A tyrosine on a β-strand of the ParE-like toxin from a bacterial type II toxin-antitoxin system offers a binder both a ring to pack against and a hydroxyl to hydrogen-bond. The site also includes basic and nonpolar helical residues, a proline-bearing loop and the C-terminal tail. The binder is a nanobody.

Target sequence: MVYELKALPKFLRQFGKFSPADQNRVREELRKIAADPSAGHVKKGPLAGIRVHKWKLKHQLYLIAYETDKKAKTIFIYALSTHEGFYKALQRYV

Starting nanobody: DVQLQESGGGLVQAGGSLRLSCAASGSLSSMLLVGWWRQAPGKEREFVARISPGGLTLLADSVKGRFTISIDSAENTLALQMNRLKPEDTAVYYCFALDGGEYWGQGTQVTVSS

All structures and outcomes here are computed, and none has been tested by experiment. Numbering runs sequentially along each chain, without an antibody scheme. Mutations are always in the binder, and each variant is made from and compared with the incumbent, the best design so far.

The first variant changes serine 52 to methionine and glycine 54 to alanine in CDR2, and glutamate 102 to glutamine in CDR3. Ser52 hydrogen-bonds to target Glu67 and Tyr78, the Gly54 backbone bonds to that tyrosine, and Glu102 forms a salt bridge with target Arg92. The variant ranks better and becomes the incumbent. Those polar links disappear, but Met52 packs against target Ile50 and Tyr78, and Ala54 against target Phe76 and Tyr78, while Gln102 retains a hydrogen bond to target Tyr93. Nonpolar cover may suit this strand, though no mutation can be credited alone.

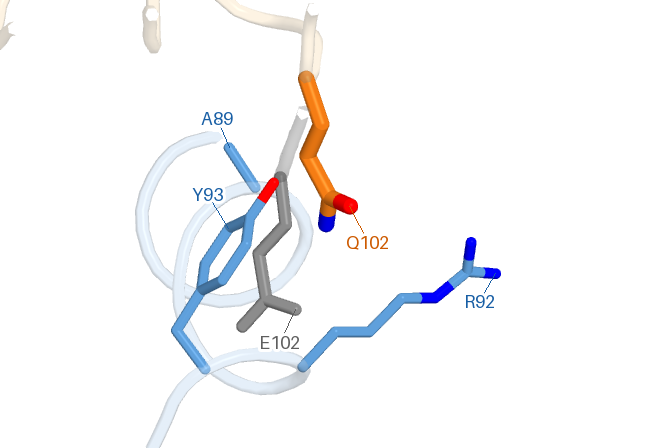
Glutamate 102 to glutamine beside target Arg92 and Tyr93, with the old side chain gray, the new one orange and target residues blue. In every panel, a dashed line is a polar contact in that particular model; the discussion ignores those that don't recur across predictions.

In CDR1, serine 29 to valine is paired with leucine 32 to phenylalanine. Ser29 has no lasting contact, and Leu32 rests on target Lys10. The pair is computed to be favorable and is carried forward. Val29 only grazes target Pro9, whereas Phe32 reaches target Lys10, Ala65, Tyr78, Ala79 and Phe86. The ring probably fills a largely nonpolar hollow between strands and helices.

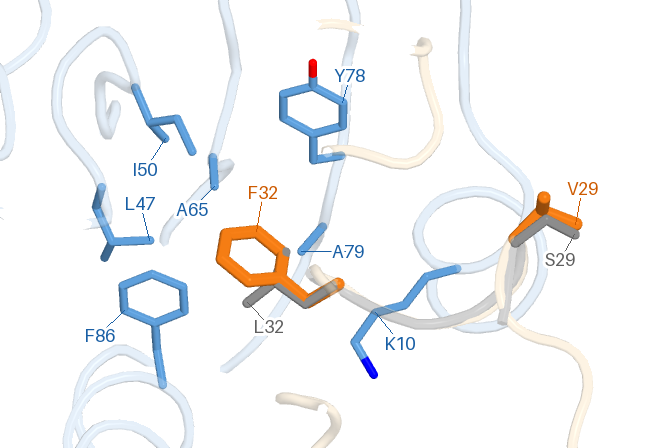
Leucine 32 to phenylalanine and serine 29 to valine, with target Lys10, Tyr78 and Phe86.

The next variant combines leucine 58 to phenylalanine, leucine 98 to glycine and glycine 101 to arginine. Leu58 in CDR2 touches target Pro46; in CDR3, Leu98 lies against target Ala89 and Leu90, and Gly101 brushes that alanine. The result is a far poorer predicted binder, which cannot be placed reliably on the target. Lost packing at position 98 or added bulk elsewhere could be responsible.

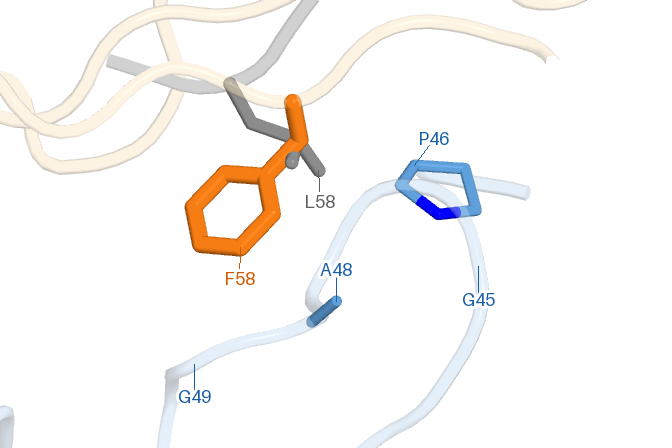
Leucine 58 to phenylalanine, with target Pro46 and Ala48.

Proline 53 to glutamate comes with leucine 98 to phenylalanine and glycine 100 to proline. Pro53 meets target Leu8 and Tyr78, Leu98 meets target Ala89 and Leu90, and Gly100 skims target Lys10 and Ala89. The predicted loss is large. The new residues keep the same partners, although Phe32 trades target Lys10 for Leu47 and Gln102 loses a bond to the target backbone. The contacts explain little; burying a charge or stiffening CDR3 may be costly.

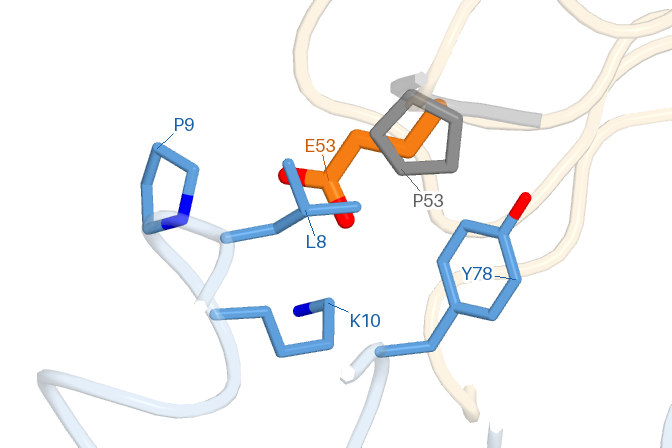
Proline 53 to glutamate, with target Leu8 and Tyr78.

Another variant takes leucine 58 to valine and glutamine 102 to methionine. Leu58 sits on target Pro46, and Gln102 now hydrogen-bonds to the backbone of target Leu90 and Gln91. These mutations are expected to hurt. Val58 shifts to target Ala48, and Met102 leans on target Tyr93. Methionine cannot replace the amide's hydrogen bonds, which may outweigh contacts gained elsewhere.

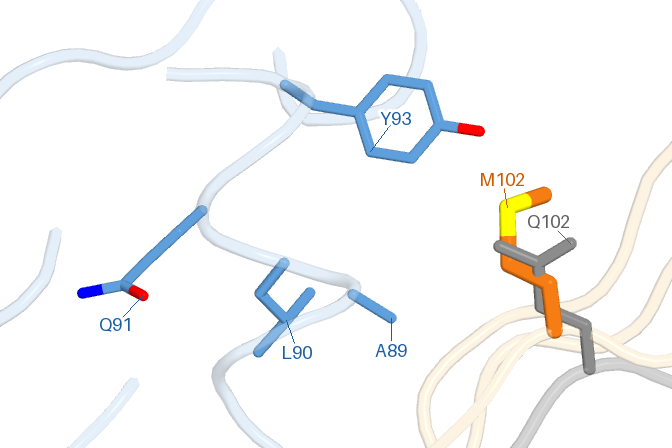
Glutamine 102 to methionine, with target Leu90, Gln91 and Tyr93.

Arginine 50 to leucine is tried with leucine 98 to isoleucine. Arg50 in CDR2 hydrogen-bonds to the backbone of target Pro46 and Ala48, while Leu98 covers target Ala89 and Leu90. This variant ranks far worse, and its position on the target is uncertain. A leucine side chain has no donors for backbone carbonyls, so an anchor may be gone, though branching at position 98 could contribute.

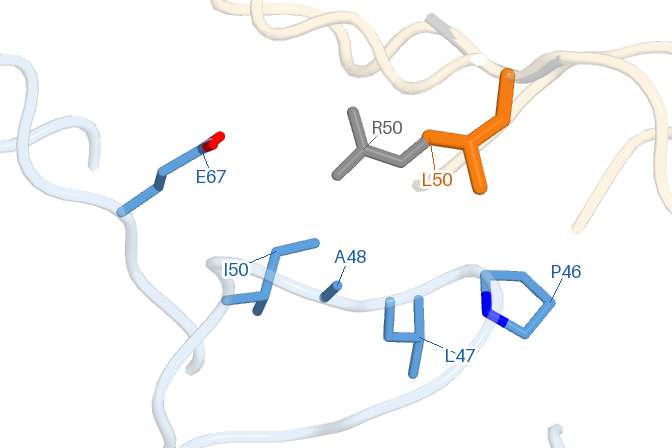
Arginine 50 to leucine, overlaid on the incumbent's pose, with target Pro46, Ala48 and Glu67.

Alanine 54 to isoleucine, made alone, enlarges a residue that touches target Phe76 and Tyr78. It is computed to be strongly unfavorable. Ile54 keeps only the phenylalanine, Pro53 parts from target Leu8 and Tyr78, and Leu58 leaves target Pro46. The branched side chain apparently pushes CDR2 away from a surface where a methyl group fits.

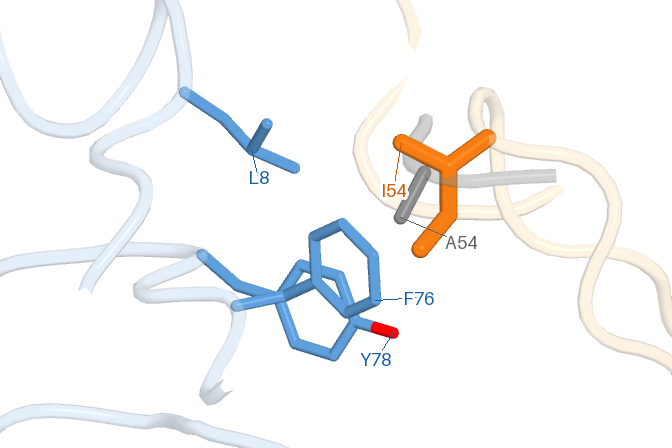
Alanine 54 to isoleucine, with target Leu8, Phe76 and Tyr78.

Next, phenylalanine 32 to leucine accompanies aspartate 99 to asparagine. Phe32 occupies the hollow, and Asp99 in CDR3 forms a salt bridge with target Lys10. The outcome is a predicted loss. Leu32 touches only that lysine, and Asn99 holds it by a neutral hydrogen bond. Both reduced packing and the missing charge plausibly matter.

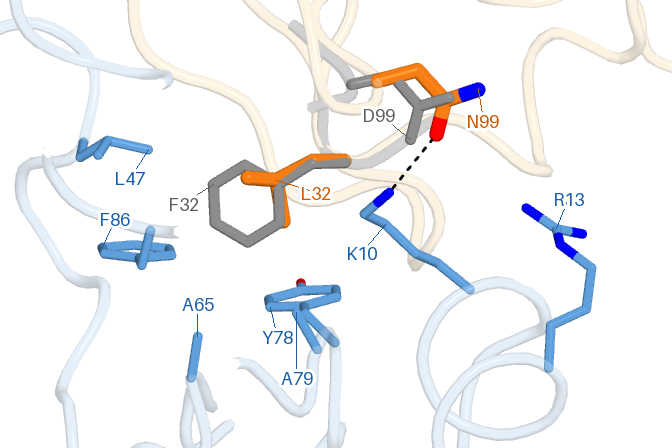
Phenylalanine 32 to leucine and aspartate 99 to asparagine, with target Lys10, Tyr78 and Phe86.

Leucine 56 to tyrosine joins leucine 58 to isoleucine and aspartate 99 to serine. Leu56 in CDR2 lies across target Glu67, Asp69 and Phe76, Leu58 touches target Pro46, and Asp99 pairs with target Lys10. The set is expected to hurt greatly. No dependable complex emerges, so crowding in CDR2 and a lost ion pair remain conjectures.

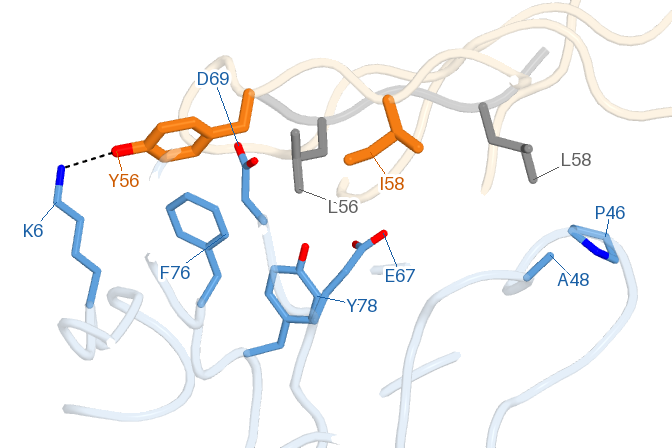
Leucine 56 to tyrosine and leucine 58 to isoleucine, with target Pro46, Glu67 and Phe76.

Methionine 52 to phenylalanine, leucine 58 to alanine and aspartate 99 to glutamate are made together. Met52 contacts target Ile50 and Tyr78, Leu58 target Pro46, and Asp99 target Lys10. The combination ranks much worse. Phe52 keeps the same partners, but Ala58 and Glu99 scarcely reach the target, and Phe32 loses target Ala65 and Phe86. Keeping the charge at position 99 does not preserve the salt bridge here, perhaps because geometry also matters.

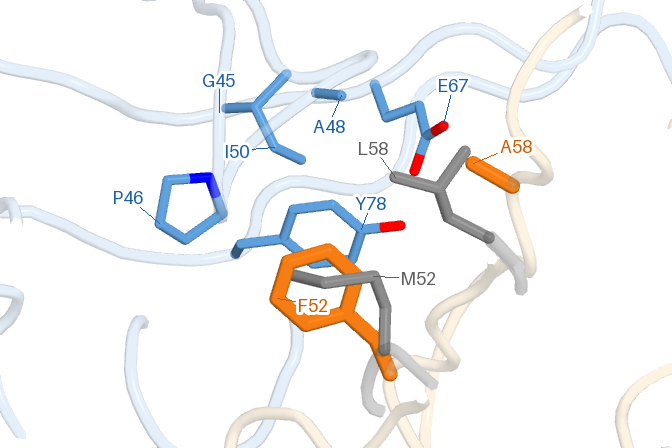
Methionine 52 to phenylalanine and leucine 58 to alanine, with target Pro46, Ile50 and Tyr78.

Phenylalanine 32 to lysine replaces the ring lying among target Lys10, Ala65, Tyr78, Ala79 and Phe86. A large predicted loss follows, with no trustworthy binding geometry. A positive charge is probably ill suited to a nonpolar hollow bordered by another lysine.

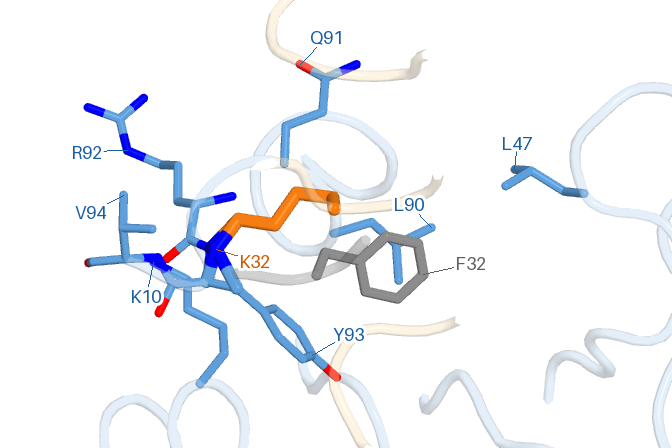
Phenylalanine 32 to lysine, with target Lys10, Leu47 and Leu90.

Serine 30 to phenylalanine is combined with phenylalanine 32 to valine and leucine 98 to glutamine. Ser30 in CDR1 hydrogen-bonds to target Arg13, Phe32 fills the hollow, and Leu98 meets target Ala89 and Leu90. This is a poorer predicted binder. Phe30 packs against target Pro9 and Arg13, and Gln98 bonds to the backbone of target Phe86, but Val32 reaches only target Lys10 and Phe86, and Asp99 loses its salt bridge. The new contacts seem not to repay those surrendered.

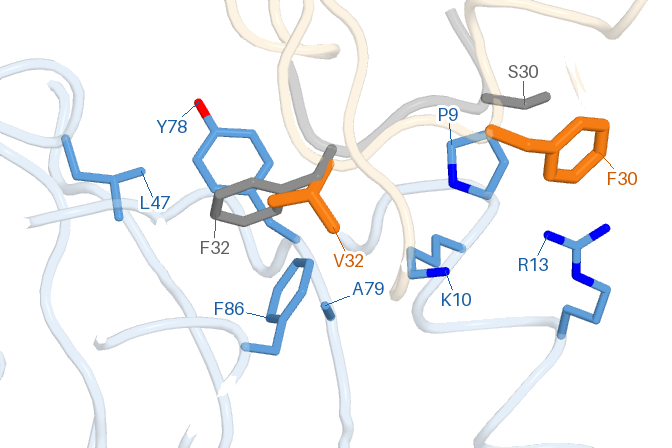
Phenylalanine 32 to valine and serine 30 to phenylalanine, with target Pro9, Arg13 and Phe86.

Phenylalanine 32 to leucine and methionine 52 to serine restore two starting residues, replacing side chains that both touch target Tyr78. The reversion is computed to be highly unfavorable. Leu32 retains only that tyrosine, while Ser52 hydrogen-bonds to it but gives up target Ile50. This suggests that broad nonpolar packing around the ring is worth more than the hydrogen bond.

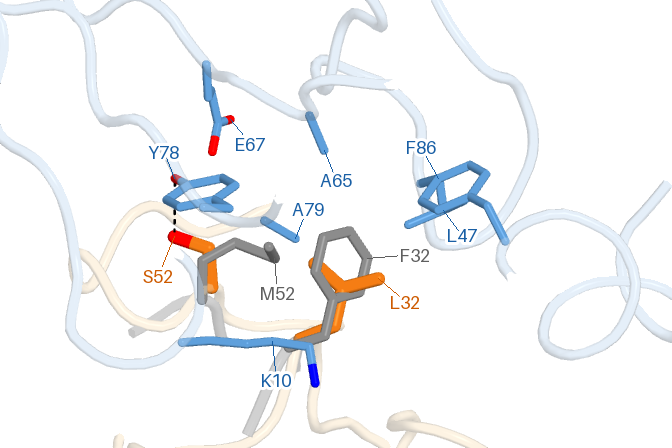
Phenylalanine 32 to leucine and methionine 52 to serine, with target Glu67, Tyr78 and Phe86.

Phenylalanine 32 to tyrosine adds just a hydroxyl to the ring in the hollow. The variant ranks worse. Tyr32 gains a hydrogen bond to target Gln14 and keeps target Lys10, Ala79 and Phe86, but loses target Ala65 and Tyr78. Accommodating the hydroxyl likely draws the ring off part of the strand surface.

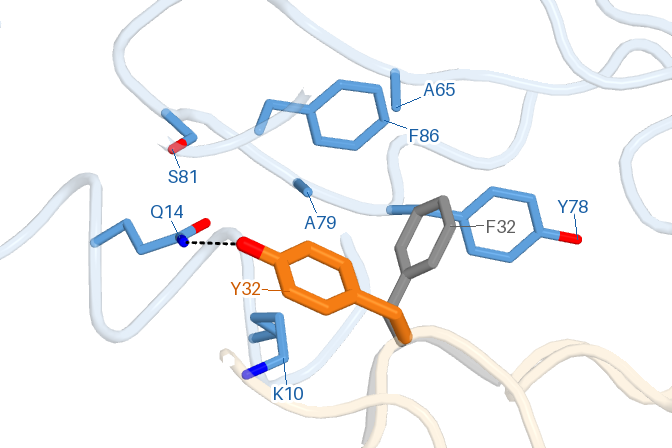
Phenylalanine 32 to tyrosine, with target Gln14, Ala65 and Tyr78.

Glycine 100 to aspartate adds a side chain where CDR3 only lightly touches target Lys10 and Ala89. The predicted gain is large, and this variant becomes the incumbent. Asp100 forms a salt bridge with target Lys10, and Asp99 now also pairs with target Arg13, although Gln102 loses its bond to target Gln91. Neighboring carboxylates appear to complement the basic face of this helix.

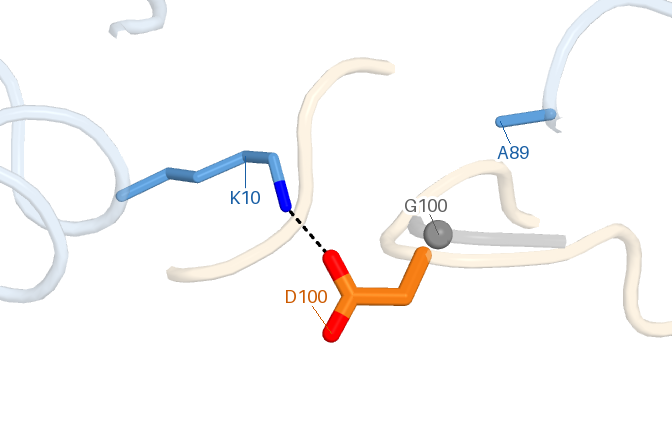
Glycine 100 to aspartate, with target Lys10 and Ala89.

Serine 30 to leucine is paired with proline 53 to asparagine. The Ser30 backbone hydrogen-bonds to target Arg13, and Pro53 rests on target Leu8 and Tyr78. Together they are expected to hurt severely. Leu30 touches target Pro9 instead, Asn53 keeps only target Leu8, and Asp99 loses target Arg13. Disturbance around either the arginine or the tyrosine could account for the result.

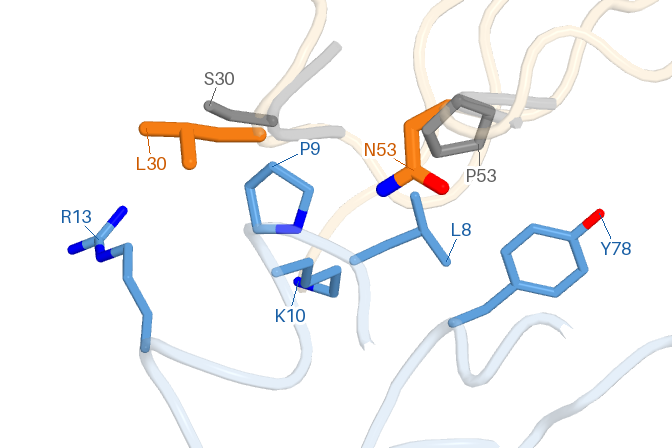
Proline 53 to asparagine and serine 30 to leucine, with target Leu8, Arg13 and Tyr78.

The best design overall carries Val29, Phe32, Met52, Ala54, Asp100 and Gln102. It is a far better predicted binder than the start, with a confidently modelled interface.

Final nanobody: DVQLQESGGGLVQAGGSLRLSCAASGSLVSMFLVGWWRQAPGKEREFVARIMPAGLTLLADSVKGRFTISIDSAENTLALQMNRLKPEDTAVYYCFALDDGQYWGQGTQVTVSS

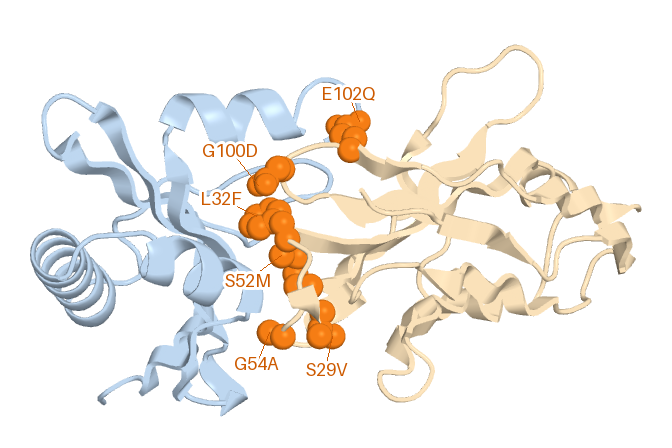
The whole final complex, with the target pale blue, the binder pale orange and side chains that differ from the start as orange spheres.

The predictions favor close nonpolar packing around target Tyr78: phenylalanine at binder position 32 in the hollow, with methionine at 52, proline at 53 and a small residue such as alanine at 54. They also favor aspartates at binder positions 99 and 100, facing target Lys10 and Arg13. The preferred design keeps Ser30 bonded to target Arg13, Arg50 and Gln102 bonded to the target backbone, leucines at 56, 58 and 98, and framework aromatics against target Pro46 and Tyr93, although none of these is tested alone.

The predictions disfavor a positive charge or a hydroxyl at binder position 32 and branched bulk at 54. Less directly, they argue against shrinking residue 32, placing polar residues at 52 or 53, and trading backbone hydrogen bonds or salt bridges for extra nonpolar contact.